The target is asparaginase from Colletotrichum siamense, possibly just one domain of it.

Target sequence: MVNITSQILTSPSNKFSPDLLRDGLPRVDIVYSHTGSDGAIVRACVAAGARGIVSAGFGPGLGTPAEIAAFGEAIEDSNGQVTVVQSSRLGAGVVVDSKQHQKLGIIAGNDLNPQKARILLALCLANSWTHDQIRKTFELA

Starting binder, a 64-residue minibinder: DEDDRELYIDPAFGPAPDRRGRPRRAIFFNARARRPGGPLRVATFALDDDDDTDEAVLRRLREV

Co-folded model of the target and the binder:
Amino acid sequence: MVNITSQILTSPSNKFSPDLLRDGLPRVDIVYSHTGSDGAIVRACVAAGARGIVSAGFGPGLGTPAEIAAFGEAIEDSNGQVTVVQSSRLGAGVVVDSKQHQKLGIIAGNDLNPQKARILLALCLANSWTHDQIRKTFELA
Amino acid sequence: DEDDRELYIDPAFGPAPDRRGRPRRAIFFNARARRPGGPLRVATFALDDDDDTDEAVLRRLREV
Repeated sequence: MVNITSQILTSPSNKFSPDLLRDGLPRVDIVYSHTGSDGAIVRACVAAGARGIVSAGFGPGLGTPAEIAAFGEAIEDSNGQVTVVQSSRLGAGVVVDSKQHQKLGIIAGNDLNPQKARILLALCLANSWTHDQIRKTFELA
Repeated sequence: DEDDRELYIDPAFGPAPDRRGRPRRAIFFNARARRPGGPLRVATFALDDDDDTDEAVLRRLREV
């Protein structure tokens, strides 16, 4: 059972910048994995100004080793300002929350398809939430 | 006008109003808005499969 709390707090951590109504939500890109995937698309997303990246990975949400390394670099080089959420290119099923991904700071996207993970992440980033706040948002179901 | 609003959101995900299926969930967000000197307005929104776009979210937020 999922409890959608109606506790909306008018606190600084929930304040949404009015400029985003005009300028748009923070950029979040989806990177679709295939067997030959390297890190080039991930690096291109970062260079284009992505604040978040959703991995549409293999069946249980895994990417290629080169992609995983590129996600780790995106997080580390931005000092955590780029957030990566792991989803699955299958669009369904709960992704595997591997120890490797946890160490890199990759957030498991639960059972959200890439499209929903993207919009949820964009909303979290619009609030300037911390990594832990974002991770907990994706854990709650 | 709308740019003067204080706006607060609390996003989450959970079962869609149109439930009984199980493969997908909806993104929910609760919004509170106050214009200077005005009352606090409150709304809860759900984004379904064809509404989970930036434009759908922003349109809903402008209406609060």

Every structure and binding outcome here is a prediction from a computed model, with nothing measured.

## Step 1: D54E + L58Y

Against the starting design, our current lead, D54E + L58Y is predicted to give a poorer binder. Both positions are on the binder's helix. Glu54 keeps the aspartate's contact with target Leu25 and its salt bridge to Arg118. Tyr58 still touches target Leu21 and Leu25, adding Leu20, Gly24 and a hydrogen bond to the Leu25 backbone. But binder Leu7 and Val57 lose hydrophobic contacts, so the larger side chains may disturb the surrounding fit. Neither is kept.

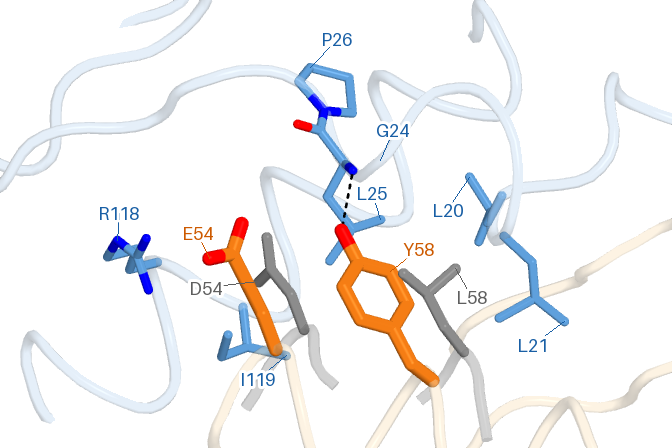
L58Y and D54E near target Leu21, Leu25 and Arg118, with old side chains gray, new ones orange and target residues blue. In every panel, a dashed line is a polar contact in that particular model; only those that persist from model to model count as bonds in the text.

## Step 2: F13L + D49L

With F13L + D49L, predicted binding stays about level. On the binder's first strand, Leu13 retains target Leu112, Leu120 and Phe138 but misses Asn110, Leu140 and Ala141, which phenylalanine reaches. In a loop, Leu49 gives up the salt bridge to target Lys116. The binder also shifts, with Leu7 switching its backbone pairing from target Phe16 to Ser17, and that rearrangement may offset the losses. The current lead stays.

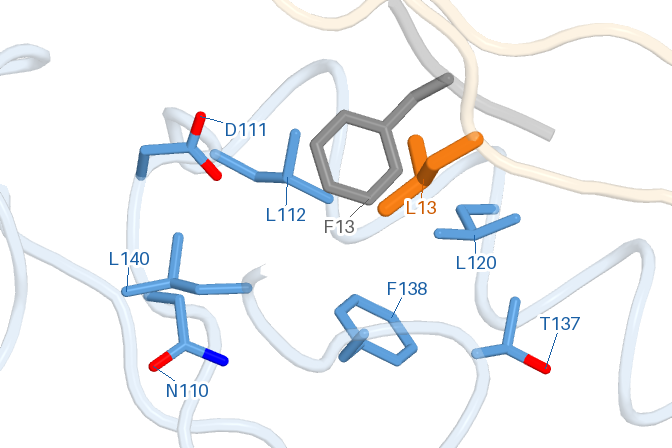
F13L among target Leu112, Leu120, Phe138 and Leu140.

## Step 3: I9L + L58S

The I9L + L58S variant is a drop, predicted to bind far worse. In the current lead, Ile9 on the first strand lies against target Phe16, Leu123 and Asn127, while Leu58 covers target Leu21 and Leu25. The variant has no reliable modelled pose. Serine removes much of a hydrophobic side chain and leucine changes the branching, and either could matter.

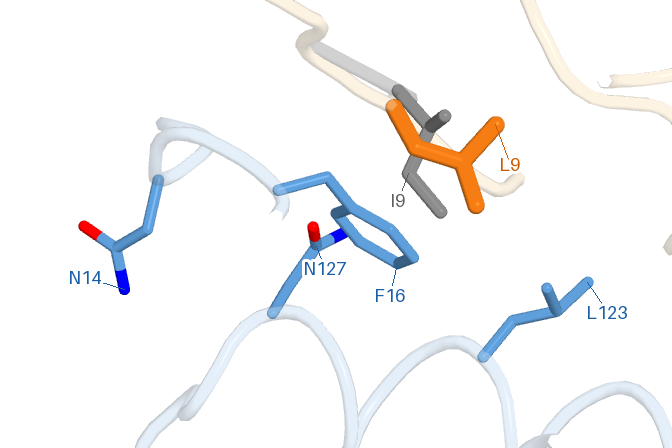
I9L near target Phe16, Leu123 and Asn127.

## Step 4: P11Q + N30Y

Compared with the current lead, P11Q + N30Y is predicted to weaken binding. Binder Pro11 nestles against target Leu123, Cys124 and Trp129, whereas Gln11 only grazes Thr5 and Trp129. On the second strand, Tyr30 firms up a marginal contact with target Thr5. The pose shifts, and binder Phe13 loses target Leu112. A polar residue may suit the patch around position 11 poorly, though the pair isn't separated. Both are discarded.

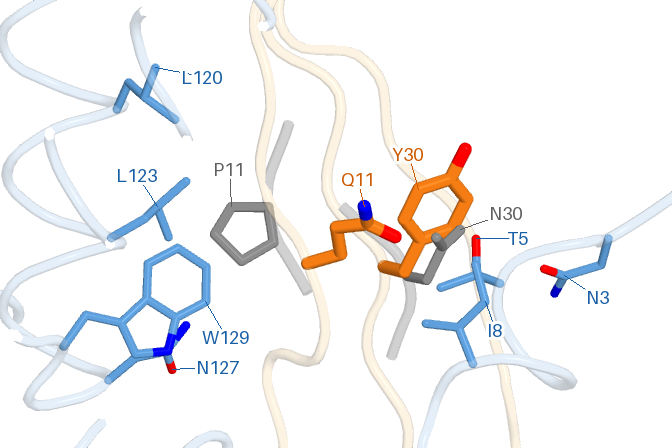
P11Q and N30Y with target Thr5, Leu123 and Trp129.

## Step 5: D3V + D54A

Predicted binding falls sharply with D3V + D54A, so the pair is dropped. Binder Asp3, in the N-terminal loop, forms a salt bridge with target Arg22, and Asp54 forms one with Arg118. Neither replacement carries a charge, and the model finds no dependable pose. Lost charge pairing is a plausible cause, at either site or both.

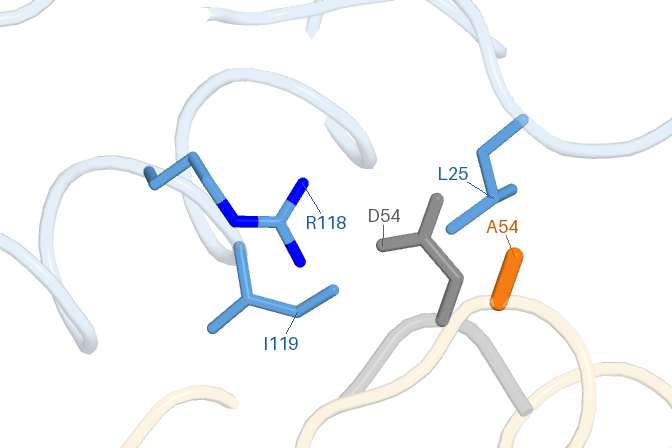
D54A laid onto the earlier design's pose, beside target Leu25, Arg118 and Ile119.

## Step 6: L58Q

The L58Q variant is predicted to bind worse and is set aside. Glutamine hydrogen-bonds to the backbone of target Leu21 but gives up leucine's packing against Leu21 and Leu25. Binder Ile9 also loses its packing with target Asn127. As a lone mutation, this is useful evidence that a hydrogen bond here doesn't repay the lost hydrophobic fit.

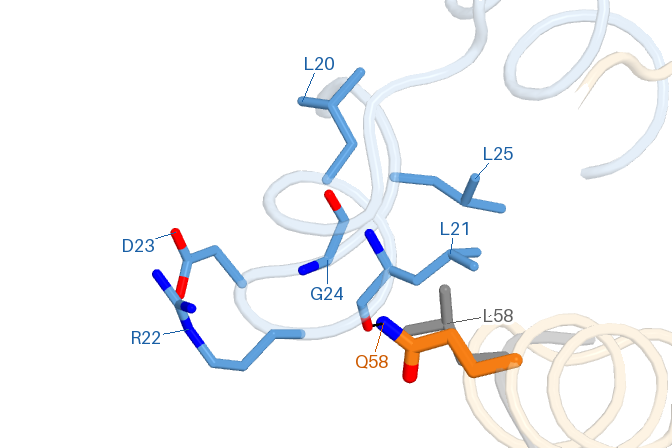
L58Q beside target Leu20, Leu21 and Leu25.

## Step 7: P11I + D52H

Against the current lead, P11I + D52H is predicted to make a better binder, and it takes over. Ile11 keeps proline's contacts with target Leu123, Cys124 and Trp129, adds Leu120, and pairs its backbone with Thr10. Unlike proline, isoleucine has a backbone NH to donate, which may help.

In the loop before the helix, His52 trades the salt bridge to target Lys116 for contact with Gln115 and a backbone hydrogen bond involving Arg118. The pose shifts too: binder Phe13 pairs its backbone with target Ile8, and binder Arg5 meets Leu21. The two mutations share the credit.

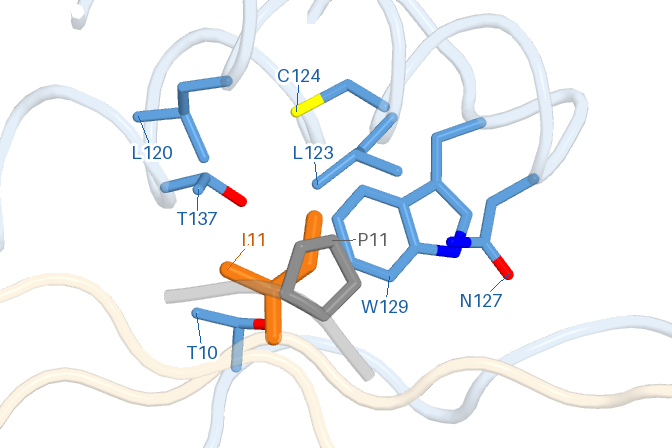
P11I among target Thr10, Leu120, Leu123, Cys124 and Trp129.

## Step 8: R25M + R59E

Predicted binding goes up with R25M + R59E, and both are carried forward. On the second strand, Arg25 hydrogen-bonds to the backbone of target Leu140. Met25 instead lies against Asp111, Leu112 and Ala141, with a backbone hydrogen bond involving Lys116. A flexible, nonpolar side chain plausibly fits this surface better.

Helix position 59 has no persistent target contact either way, although an indirect contribution remains possible. Elsewhere, binder Ile9 swaps its hydrogen bond to target Asn127 for backbone pairing with Asn14, Asp3 reaches target Pro18, and Ile11 loses target Leu123.

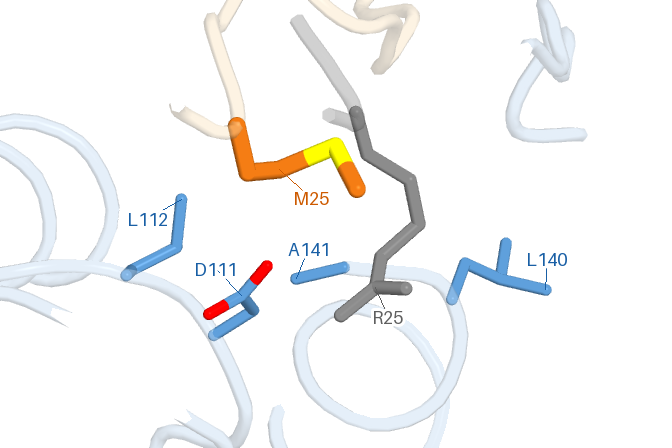
R25M with target Asp111, Leu112, Leu140 and Ala141.

## Step 9: R5K

The R5K variant is a drop, with weaker predicted binding. Lysine keeps the positive charge in the N-terminal loop and touches target Leu21, as arginine does. Binder Asp3 moves from target Pro18 to a salt bridge with Arg22, and Ile11 picks up target Trp129. These contacts don't clearly explain the loss.

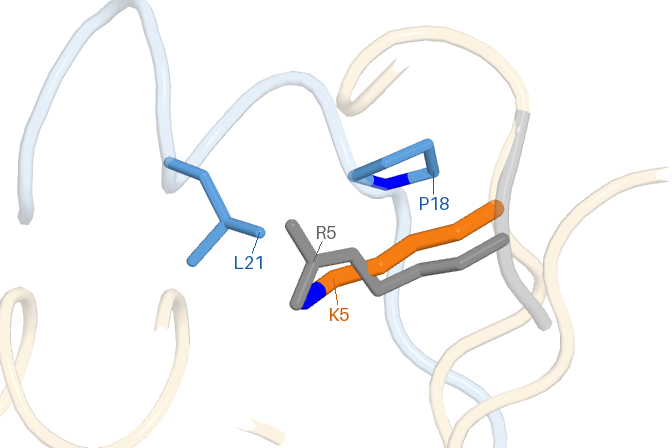
R5K near target Pro18 and Leu21.

## Step 10: I9E + A26L

Relative to the current lead, I9E + A26L is predicted to be a much poorer binder and is rejected. Binder Ile9 rests against target Phe16 and pairs its backbone with Asn14, while Ala26 on the second strand just brushes target Lys116. No trustworthy pose emerges. A charge beside Phe16 could be costly, as could extra bulk at position 26.

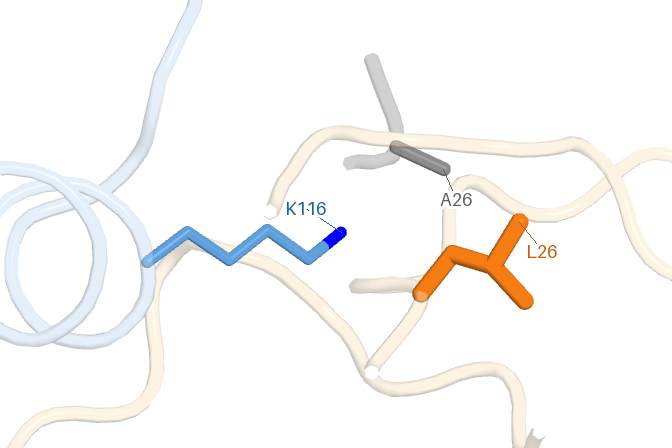
A26L laid onto the earlier design's pose, near target Lys116.

## Step 11: P23L

With P23L, predicted binding improves, giving a new current lead. Neither residue at this second-strand position makes a lasting target contact, and the only gain is distant, between binder Arg5 and target Pro18. Removing proline might let the strand settle better, but the contacts don't establish a cause.

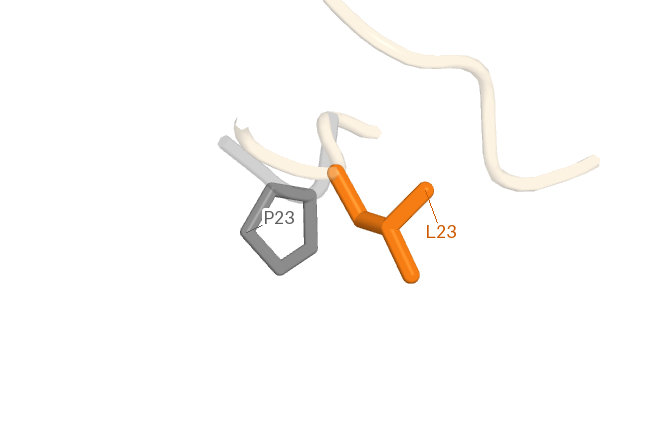
P23L, with no target residue close enough to be drawn.

## Step 12: D49Q

The D49Q variant is expected to bind worse, so Asp49 stays. This binder loop residue hydrogen-bonds to target Asn113 and forms a salt bridge with Lys116, while neutral glutamine merely skims Lys116. The carboxylate appears useful in this design. Its removal is tolerated in step 2, but that comes with another mutation, a shifted pose and an earlier lead, so its value may depend on context.

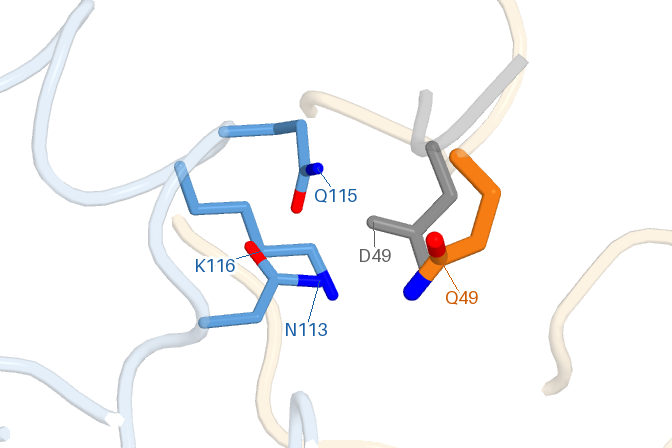
D49Q beside target Asn113, Gln115 and Lys116.

## Step 13: E2D

Against the current lead, E2D is predicted to leave binding essentially unchanged. It shortens an acidic side chain in the binder's N-terminal loop, and neither version holds a target contact, which fits the flat result. Glu2 stays.

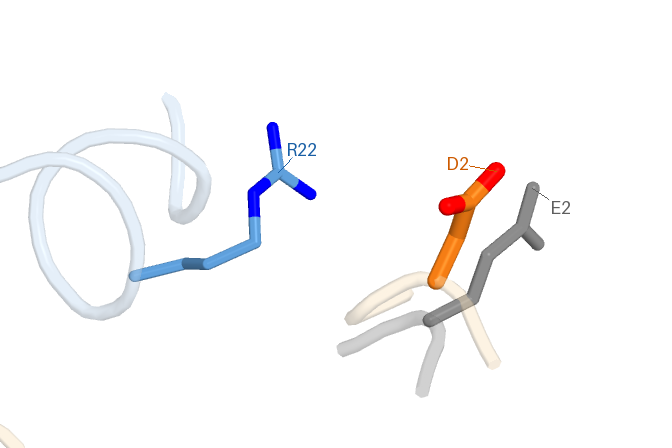
E2D with target Arg22.

## Step 14: D3A + D54T

Predicted binding drops steeply with D3A + D54T, and neither is kept. In the current lead, Asp3 touches target Pro18, while Asp54 touches Leu25 and pairs with Arg118. The variant can't be placed with confidence. As in step 5, both acids go together. Asp3 has no salt bridge to lose this time, which points toward Asp54 without isolating it.

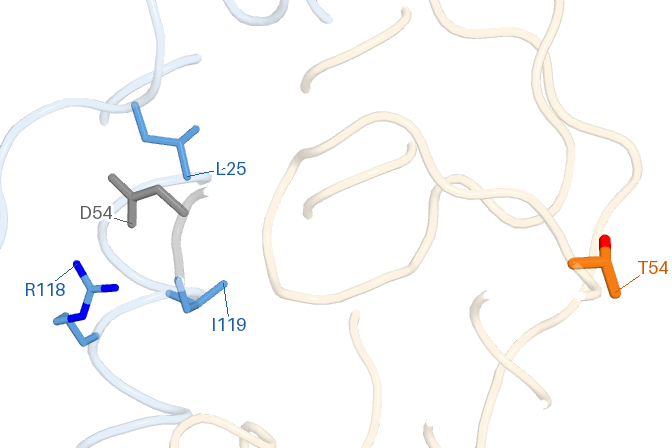
D54T laid onto the earlier design's pose, beside target Leu25, Arg118 and Ile119.

## Step 15: L7G

The L7G variant is a clear drop, predicted to bind far worse. Binder Leu7 pairs its backbone with target Phe16 and sets its side chain against Phe16 and Leu21. Glycine keeps none of this and only grazes Lys15. The binder shifts, pulling Asp3 and Arg5 off their target contacts, with some gains elsewhere. Leu7 likely anchors the first strand, since glycine both removes the side chain and loosens the backbone.

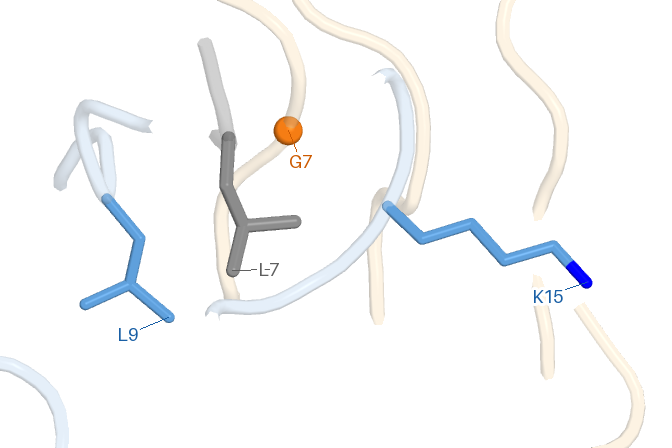
L7G near target Leu9 and Lys15, with the old binder laid onto the new pose.

## Step 16: R32I + L58V

Measured against the current lead in the model, R32I + L58V is predicted to give a far weaker binder and is discarded. Arg32, on the second strand, scarcely reaches target Asn14, whereas Leu58 fits against target Leu20, Leu21 and Leu25. There is no convincing pose for the variant. Valine is shorter and less comfortable in a helix, so hydrophobicity alone may not suffice, though R32I could also contribute.

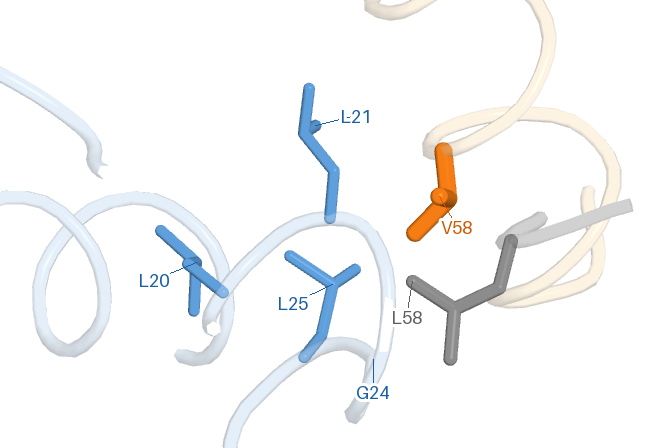
L58V with target Leu20, Leu21, Gly24 and Leu25.

## Step 17: I9P + L61W

With I9P + L61W, predicted binding goes down heavily, and the current lead stands. Proline lacks a backbone NH, which could break binder Ile9's pairing with target Asn14. On the helix, tryptophan could crowd the spot where Leu61 meets target Leu21. Without a reliable pose, both explanations are conjecture.

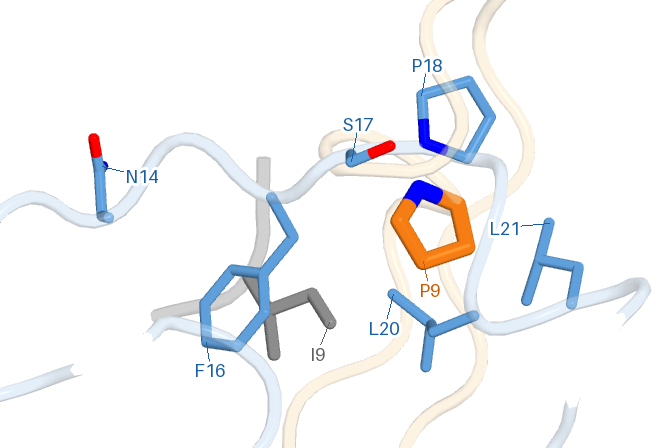
I9P laid onto the earlier design's pose, near target Asn14, Phe16 and Leu21.

## Step 18: R5V + I9S

The R5V + I9S variant is also dropped, with far weaker predicted binding. Binder Arg5 spans target Pro18 and Leu21, and Ile9 covers target Phe16. Both replacements are smaller, and no credible pose results. Serine could in principle preserve the backbone pairing but offers Phe16 little nonpolar surface. Its share of the loss is unknown.

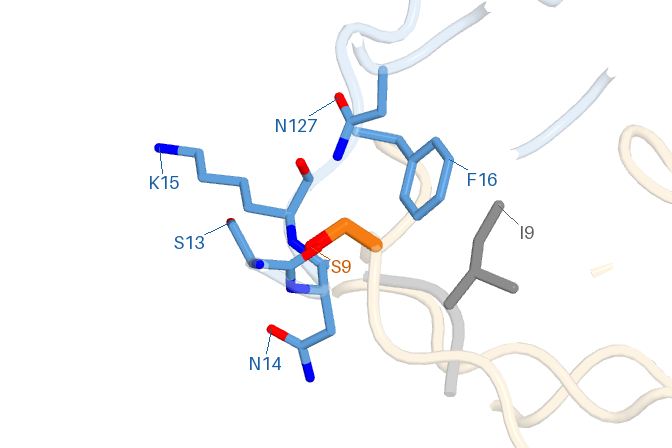
I9S laid onto the earlier design's pose, near target Asn14, Lys15 and Phe16.

## The resulting design

The best design is the one from step 11, carrying P11I + P23L + R25M + D52H + R59E. It is predicted to bind far better than the start, with a confidently modelled interface.

Final sequence: DEDDRELYIDIAFGPAPDRRGRLRMAIFFNARARRPGGPLRVATFALDDDDHTDEAVLERLREV

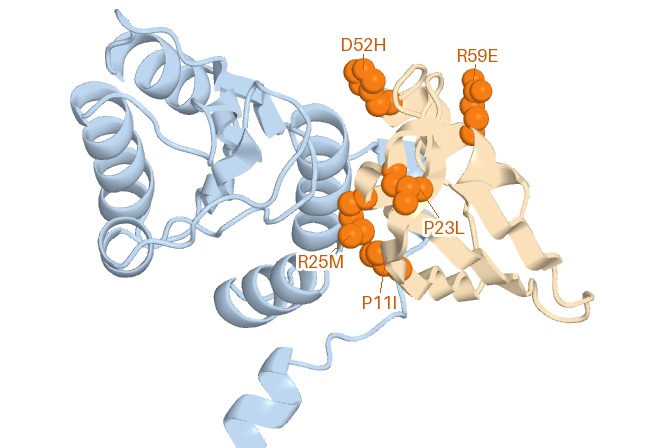
The whole final complex, with the target pale blue, the binder pale orange and side chains that differ from the start as orange spheres.

## What this target wants

The predictions favor a binder strand that pairs with the backbone of target Asn14 and Phe16, with hydrophobic side chains at binder positions 7 and 9. Leu7 has direct support. Every Ile9 replacement fares badly, even leucine, but always alongside another mutation.

Around target Leu112, Leu120 and Ala141, they favor nonpolar coverage from binder Ile11, Phe13, Met25 and Ile27, although leucine at 13 is tolerated in one pair. On the binder's helix, Leu58 and Leu61 cover target Leu21, with Leu58 also reaching Leu20 and Leu25. No variant with a larger, smaller or polar residue at 58 matches leucine.

Among polar positions, the models favor binder Asp54 facing target Arg118, Asp49 facing Lys116 in the later design, and arginine over lysine at position 5. His52, beside target Gln115, arrives in a successful pair, and leucine beats proline at 23 without touching the target.

The things to avoid, by these predictions, are glycine at 7, exchanging the hydrophobic fit at 58 for a hydrogen bond, and removing the acids at 3 and 54 together. Replacing Ile9 looks risky too.